Researcher: The target is a VRR-NUC domain-containing protein from Hyphomicrobiales: MATPRRIPEWRLQHAAIKALFQARKEGMALRYAASMNAGLRSPRDRAIAKATGMAAGEPDLNIYLPKGRLLQIEYKTEDGELSSEQIDAHAEILDLGFPPVAVVVAKDEDDAANQTLKLVRQRIQDIQ

The starting antibody Fv, with its heavy (HC) and light (LC) chains each numbered sequentially, is: VH: QVQLVQSGAEVKKPGASVKVSCKASGYTLTFYDIQWVRQAPGQGLEWMGEIDPEDGDTEYTENFKDRVTMTRDTSTSTVYMELSSLRSEDTAVYYCARAHLYYYTAPGLDVWGQGTLVTVSS VL: DIQMTQSPSSLSASVGDRVTITCGASENIRVFLNWYQQKPGKAPKLLIYGANFLKDGVPSRFSGSGSGTDFTLTISSLQPEDFATYYCQNSYKPPYTFGQGTKVEIK

The predicted pose of the binder on its target:
Amino acid sequence: MATPRRIPEWRLQHAAIKALFQARKEGMALRYAASMNAGLRSPRDRAIAKATGMAAGEPDLNIYLPKGRLLQIEYKTEDGELSSEQIDAHAEILDLGFPPVAVVVAKDEDDAANQTLKLVRQRIQDIQ
Amino acid sequence: QVQLVQSGAEVKKPGASVKVSCKASGYTLTFYDIQWVRQAPGQGLEWMGEIDPEDGDTEYTENFKDRVTMTRDTSTSTVYMELSSLRSEDTAVYYCARAHLYYYTAPGLDVWGQGTLVTVSS
Amino acid sequence: DIQMTQSPSSLSASVGDRVTITCGASENIRVFLNWYQQKPGKAPKLLIYGANFLKDGVPSRFSGSGSGTDFTLTISSLQPEDFATYYCQNSYKPPYTFGQGTKVEIK
Repeated sequence: MATPRRIPEWRLQHAAIKALFQARKEGMALRYAASMNAGLRSPRDRAIAKATGMAAGEPDLNIYLPKGRLLQIEYKTEDGELSSEQIDAHAEILDLGFPPVAVVVAKDEDDAANQTLKLVRQRIQDIQ
Repeated sequence: QVQLVQSGAEVKKPGASVKVSCKASGYTLTFYDIQWVRQAPGQGLEWMGEIDPEDGDTEYTENFKDRVTMTRDTSTSTVYMELSSLRSEDTAVYYCARAHLYYYTAPGLDVWGQGTLVTVSS
Repeated sequence: DIQMTQSPSSLSASVGDRVTITCGASENIRVFLNWYQQKPGKAPKLLIYGANFLKDGVPSRFSGSGSGTDFTLTISSLQPEDFATYYCQNSYKPPYTFGQGTKVEIK
């Protein structure tokens, strides 16, 4: 309790989703969907998710962009590290020929949202 | 094509100011931060600061923050770097560069201006 | 501020040689390191981002490795167009400092 409060990773992603929701509402050509790997609580829920195809290490967020482009994002705090499952999943995705999963390292919610919007805008610009 | 075109070389006396322009073309200026890097003759690269052209927000190296001002004009797709109270050691080539976010969303300078030589002599 | 230290400051090499340049950071920058090539009279050119990702269009003889505080740029078989000065850059947090450079000269 005496240490400085740190922003949990889910709050970083939440801020990014709010920014993406607003951007899409304003006409940005994208679709986003979060993976179900985050937030599973009970052994039963985890067992069902695994039995139905949930994969360890799946990126937190998938963003579908024009011309069939995919942007996948993993959110981390400044001292957060990728798990071995995330490292393996990111490497497999890259080996299959998809763009590298973007790892957003953010200090707070505003930073996560700003970096997410810059990524999307730059990836859209790269297409054109 | 994507490019950054800088203003021409300048000769200044100590104590004067210089304002270097950097015009972006071939992309939307406000989608990328612009960083400024200088290089004294025969020396390495020195990071000076950056500007987010979307909102004008800036970050400067401590050594420069009292003397440097970075601004933008989105209507002309141009950023500016002004350095005041010039000294002979400010003689350098000044570059603007576009910051692209890569795999880890740390910036990489993927497009550079041609550089602007600023000579400070008495 | 994060200090970036390159070694060596300069080297002489022949076409076909394997060249290795190192870059040390004063604190852990994970993989947030870029490498640039600069030829006389020209602006720097990005070669590698994220310690080991080759920018599109950069020849495969260039490679990067390392994480944390110790990084390496390798040119597997030096070509005439590779004689230049190479810089590493911290991309972890501002100020995004550069190493002092390594000049690669023809022997």

Modeller: All the structures and binding effects we discuss are computed, not measured.

Researcher: What happens with HC Y27N, F31W and Y103I together?

Modeller: Predicted affinity falls. In CDR-H1, HC N27 still rests against target Q125, and HC W31 keeps the phenylalanine's contacts with target R121 and Q122. In CDR-H3, HC Y103 lies across target P100, V101 and V103 and forms a backbone hydrogen bond with that last valine, whereas isoleucine retains only the proline contact. HC T28 and LC R30 also lose hydrogen bonds, to target Q125 and G80 respectively, and HC L101 leaves target K118. The cost may therefore be spread over several sites.

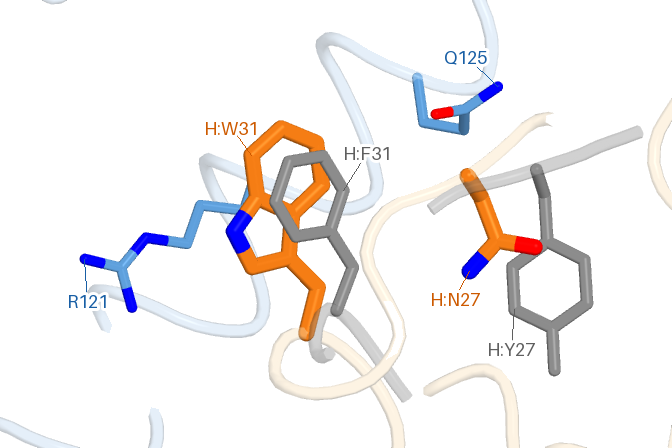
HC F31W and Y27N near target R121 and Q125, with old side chains gray, new ones orange and target residues blue. The close-ups each come from a single predicted structure, whose polar contacts are dashed; the description keeps to bonds found in a majority of the models.

Researcher: How about HC Y103N with T105P?

Modeller: This variant ranks far lower, and has no reliable pose from which to read new contacts. The original HC T105 sits against target V104 and L119 and hydrogen-bonds to target Q115, a mixed site suited to its methyl and hydroxyl groups. Proline has no hydroxyl or backbone NH and restricts the loop, although this pair alone cannot show which substitution is responsible.

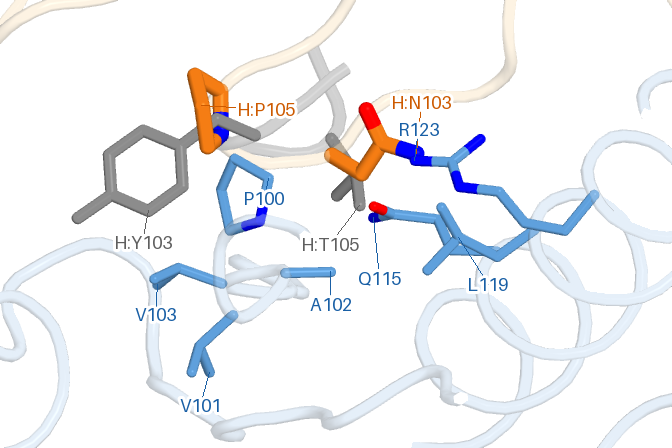
HC T105P and Y103N, overlaid on the earlier pose, near target P100, V103, Q115 and L119.

Researcher: And HC Y32N, Y103M and T105E?

Modeller: That is expected to be a much weaker binder, and its placement is uncertain. It gives up the HC Y32 ring, which lies against target Q122 and Q125, as well as the HC Y103 ring. Glutamate at HC 105 would also bring a charge beside hydrophobic target V104 and L119, plausibly an added penalty.

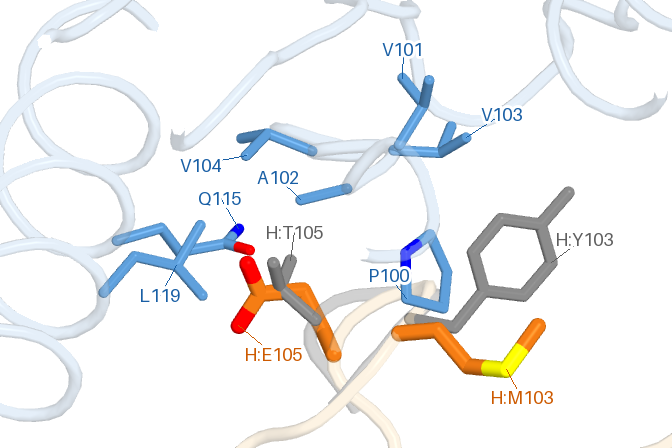
HC T105E and Y103M with target P100, V103, V104, Q115 and L119.

Researcher: What do HC L101F and Y104M do?

Modeller: Predicted affinity falls steeply. HC L101 nestles against target K118 and Q122, with backbone hydrogen bonds to target Q122 and R123, while HC Y104 covers target V103. Both replacements are hydrophobic, so shape may be the issue: a rigid ring replaces leucine, and a flexible chain replaces a ring. Without a dependable pose, that remains an inference.

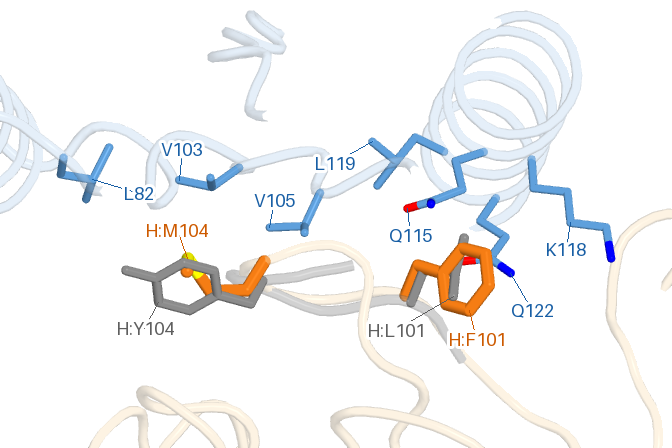
HC L101F and Y104M with target V103, K118, L119 and Q122.

Researcher: Suppose we combine HC Y103I and Y104R with LC R30P.

Modeller: The combination ranks far below the incumbent, still the starting design, and no convincing complex emerges. It removes two tyrosines from the nonpolar patch around target P100, V101 and V103, and offers that patch a charged arginine. In CDR-L1, proline cannot supply the hydrogen bonds that LC R30 makes to the backbone of target E78 and G80.

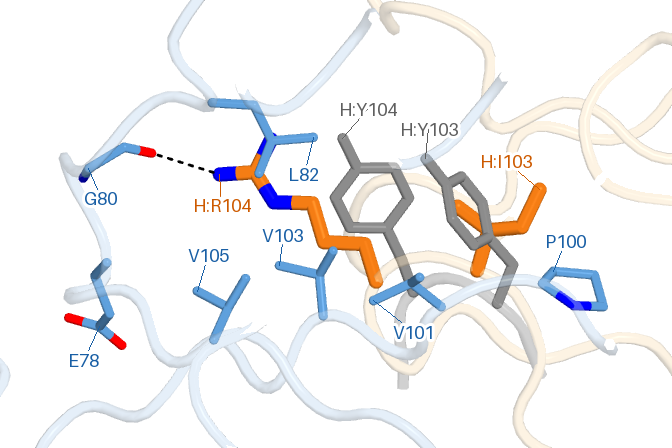
HC Y103I and Y104R with target P100, V101, V103 and V105.

Researcher: What about HC Y103N paired with LC F32A?

Modeller: Predicted affinity rises, and both substitutions carry forward in the new incumbent. The contacts do not readily explain it. HC N103 only grazes target V101 and A102, making less contact than tyrosine did, and LC A32 loses the phenylalanine's faint touch on target V105. LC F53, in CDR-L2, does gain contact with target L94, so the smaller side chains may let the antibody settle differently. Since asparagine is tolerated here, HC T105P becomes the likelier cause of the earlier drop with HC Y103N.

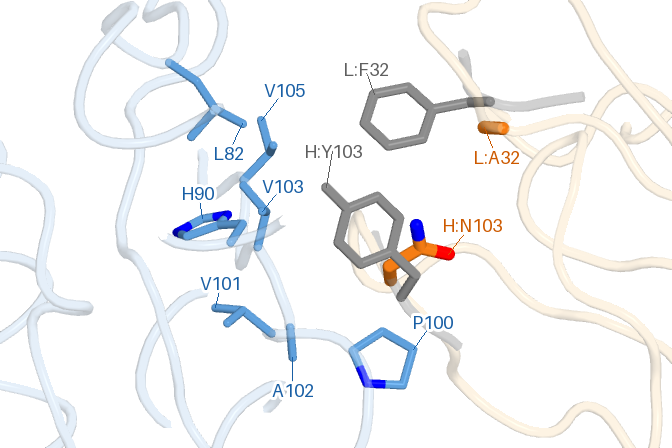
HC Y103N and LC F32A with target P100, V101, A102, V103 and V105.

Researcher: From that incumbent, how do HC Y27T and Y32L fare?

Modeller: They give what is expected to be a far weaker binder, with no trustworthy pose. HC Y27 contacts target Q125, and HC Y32 contacts both target Q122 and Q125. Flat rings can lie against glutamine side chains, and the smaller, branched replacements probably cover this helix less well.

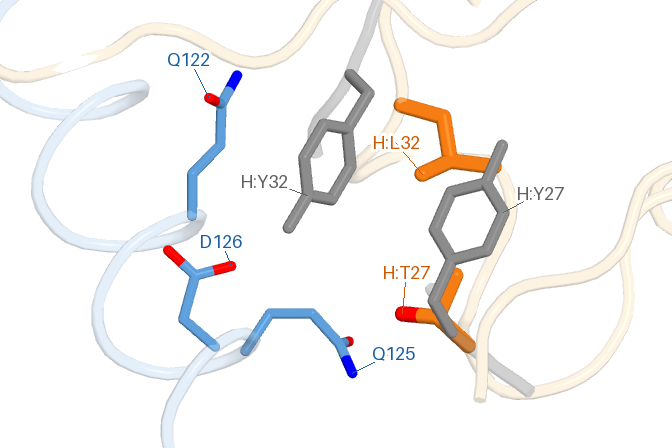
HC Y32L and Y27T, overlaid on the earlier pose, near target Q122, Q125 and D126.

Researcher: And HC Y27W with LC R30D?

Modeller: This pair ranks much lower, and its binding geometry is unresolved. Tryptophan keeps a ring available for target Q125, though a bulkier one. Aspartate cannot donate the arginine's hydrogen bonds to the backbone of target E78 and G80, and it would put negative charge near acidic target E78 and D79. Repulsion is plausible, but the tryptophan may contribute too.

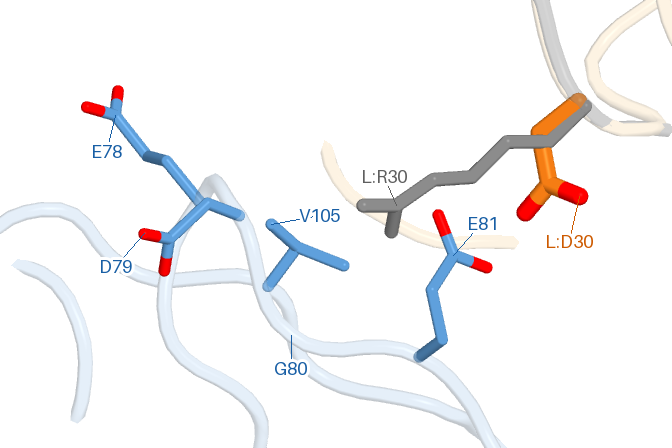
LC R30D, overlaid on the earlier pose, beside target E78, D79, G80 and E81.

Researcher: What follows from HC Y27L and D33P?

Modeller: A large fall in predicted affinity. HC L27 hardly reaches target Q125, and HC P33 merely brushes target Q122, giving up the aspartate's salt bridge to target K118. In CDR-H3, HC L101 loses contact with target L119, and HC T105 loses a backbone hydrogen bond with target V103. Two interactions appear, a hydrogen bond from the HC G26 backbone to target Q125 and a salt bridge between HC E54 and target R121, but they apparently do not compensate.

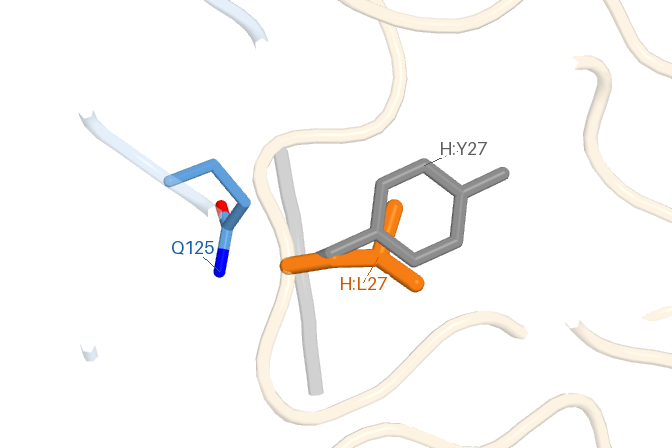
HC Y27L beside target Q125.

Researcher: How does HC T28L with Y104F compare?

Modeller: It ranks well below the incumbent, by a wide margin, and cannot be placed reliably. HC T28 hydrogen-bonds to target Q125 through its backbone, which leucine could in principle also do. HC Y104 lies on target V103 and V105, and phenylalanine keeps that ring. The old contacts therefore offer no clear explanation.

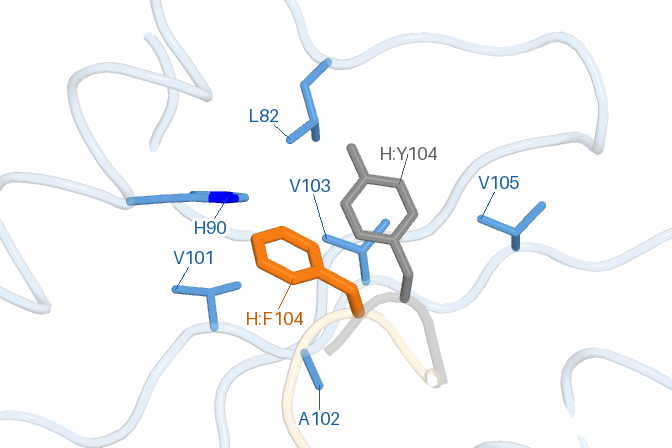
HC Y104F with target L82, V103 and V105.

Researcher: What about HC F31Q, Y32H and D52S?

Modeller: Predicted affinity falls sharply, leaving no credible pose. HC F31 lies against target R121, HC Y32 lies against target Q122 and Q125, and HC D52 in CDR-H2 is a second salt-bridge partner for target K118. Smaller, polar replacements for the two rings and a neutral serine would probably weaken packing and charge pairing along the same helix.

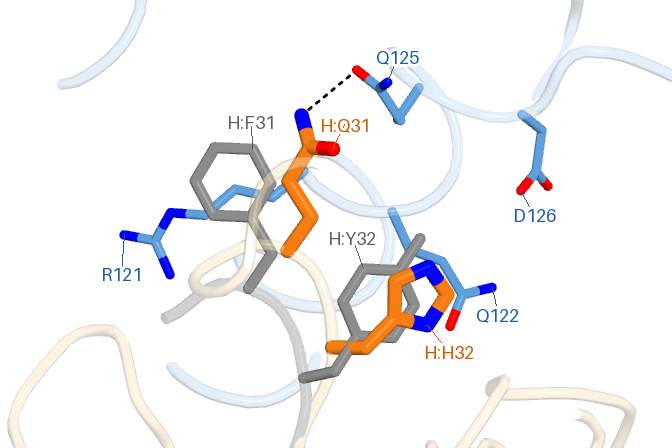
HC F31Q and Y32H with target R121, Q122, Q125 and D126.

Researcher: And HC H100Y with LC Y49A and Y96N?

Modeller: This is expected to be a stronger binder, and all three substitutions enter the incumbent. HC H100 has a hydrogen bond to target D126. Tyrosine hydrogen-bonds to both target R123 and D126 and also packs against them, as suits a larger ring with a hydroxyl. HC T28 gains a further hydrogen bond to target Q125, while LC F53 leaves target L94. Neither LC 49, in the framework, nor LC 96, in CDR-L3, makes lasting target contact before or after. The new tyrosine is the most visible explanation, but indirect LC effects cannot be separated from it.

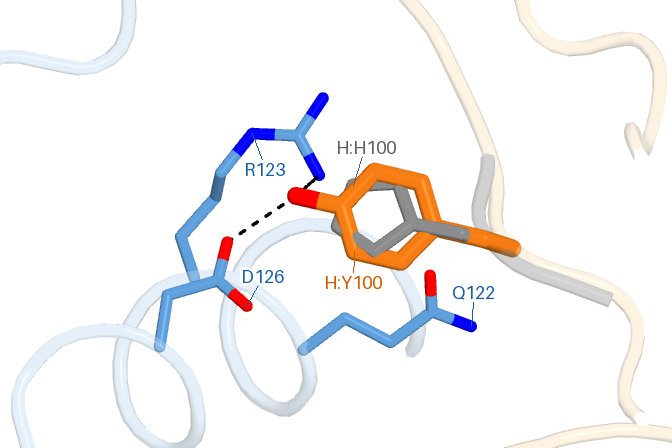
HC H100Y with target Q122, R123 and D126.

Researcher: What do HC Y27L, Y102W and T105Q do to that design?

Modeller: The variant ranks far lower, with too uncertain a pose to assign contacts. HC Y27 again gives up its ring at target Q125. HC Y102 only skims target L119 and R123, and tryptophan might not fit there. In the incumbent, HC T105 hydrogen-bonds to target Q115 and the backbone of target V103 while touching target V104 and L119. Glutamine is polar too, but may be too long for that arrangement.

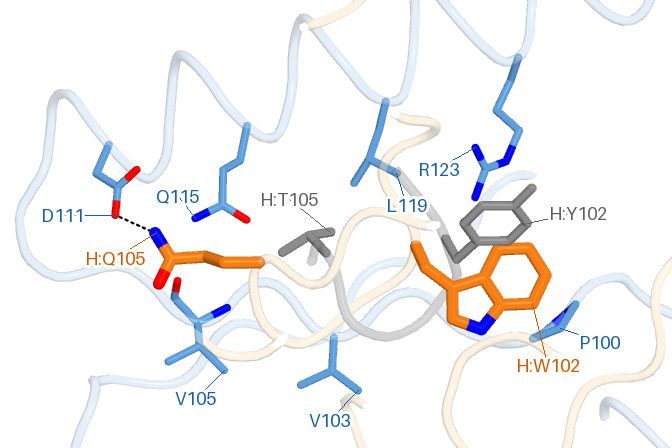
HC T105Q and Y102W with target V103, Q115, L119 and R123.

Researcher: And HC N103I with Y104F?

Modeller: Predicted affinity is essentially unchanged, so the incumbent stays. In the incumbent's model, HC N103 contacts target P100 and forms a backbone hydrogen bond with target V103, whereas isoleucine only grazes target P100 and V101. HC F104 takes over the backbone bond and extends its packing from target V103 to L82 and V105, and HC T105 adds packing on target Q115. Gains and losses seem to balance. Phenylalanine is thus tolerated in this setting, which casts some suspicion on HC T28L in the earlier pair.

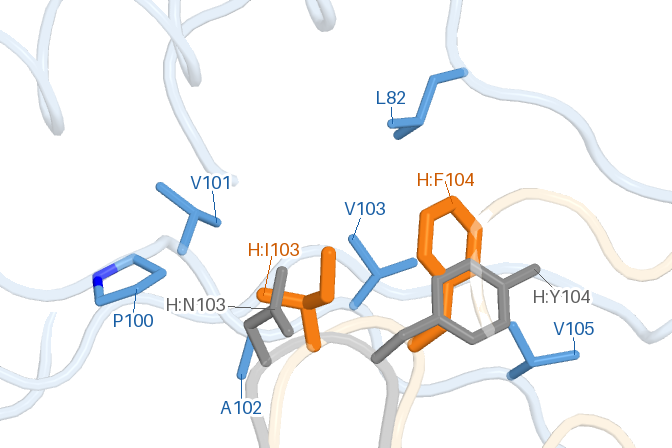
HC Y104F and N103I with target L82, P100, V101, V103 and V105.

Researcher: Which design is best overall?

Modeller: The one carrying HC H100Y and Y103N with LC F32A, Y49A and Y96N. It ranks far higher than the start, and its predicted interface is moderately confident.

Its sequence is: VH: QVQLVQSGAEVKKPGASVKVSCKASGYTLTFYDIQWVRQAPGQGLEWMGEIDPEDGDTEYTENFKDRVTMTRDTSTSTVYMELSSLRSEDTAVYYCARAYLYNYTAPGLDVWGQGTLVTVSS VL: DIQMTQSPSSLSASVGDRVTITCGASENIRVALNWYQQKPGKAPKLLIAGANFLKDGVPSRFSGSGSGTDFTLTISSLQPEDFATYYCQNSYKPPNTFGQGTKVEIK

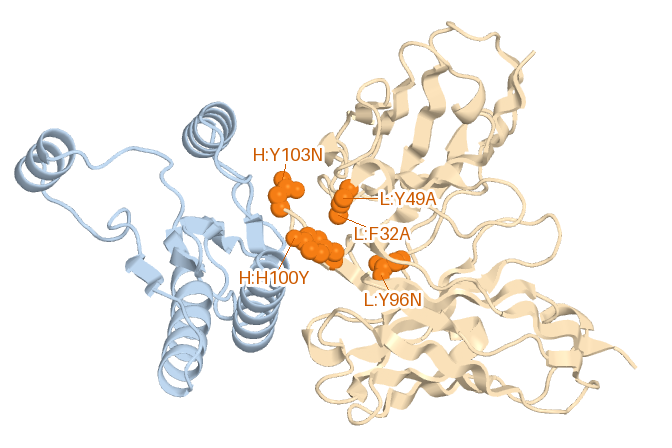
The whole final complex, with the target pale blue, the binder pale orange and side chains that differ from the start as orange spheres.

Researcher: So what does this target want from a binder?

Modeller: Along the target helix from Q115 to D126, the predictions favor aromatic rings at HC 27, 31 and 32, threonine at HC 28, and aspartates at HC 33 and 52 to pair with target K118. They favor tyrosine at HC 100 for target R123 and D126, and leucine at HC 101.

At the target strand around V103, they favor a backbone hydrogen bond from CDR-H3, a ring at HC 104 and a compact threonine at HC 105, while asparagine suffices at HC 103. LC R30 suits the acidic loop at target E78, LC F53 covers target P100, and smaller residues are accepted at LC 32, 49 and 96.

They disfavor stripping the CDR-H1 rings, removing the partners of target K118, putting proline or longer side chains at HC 105, and replacing LC R30 with an acid or proline. Every substitution comes in combination, so these preferences are inferred from groups of changes.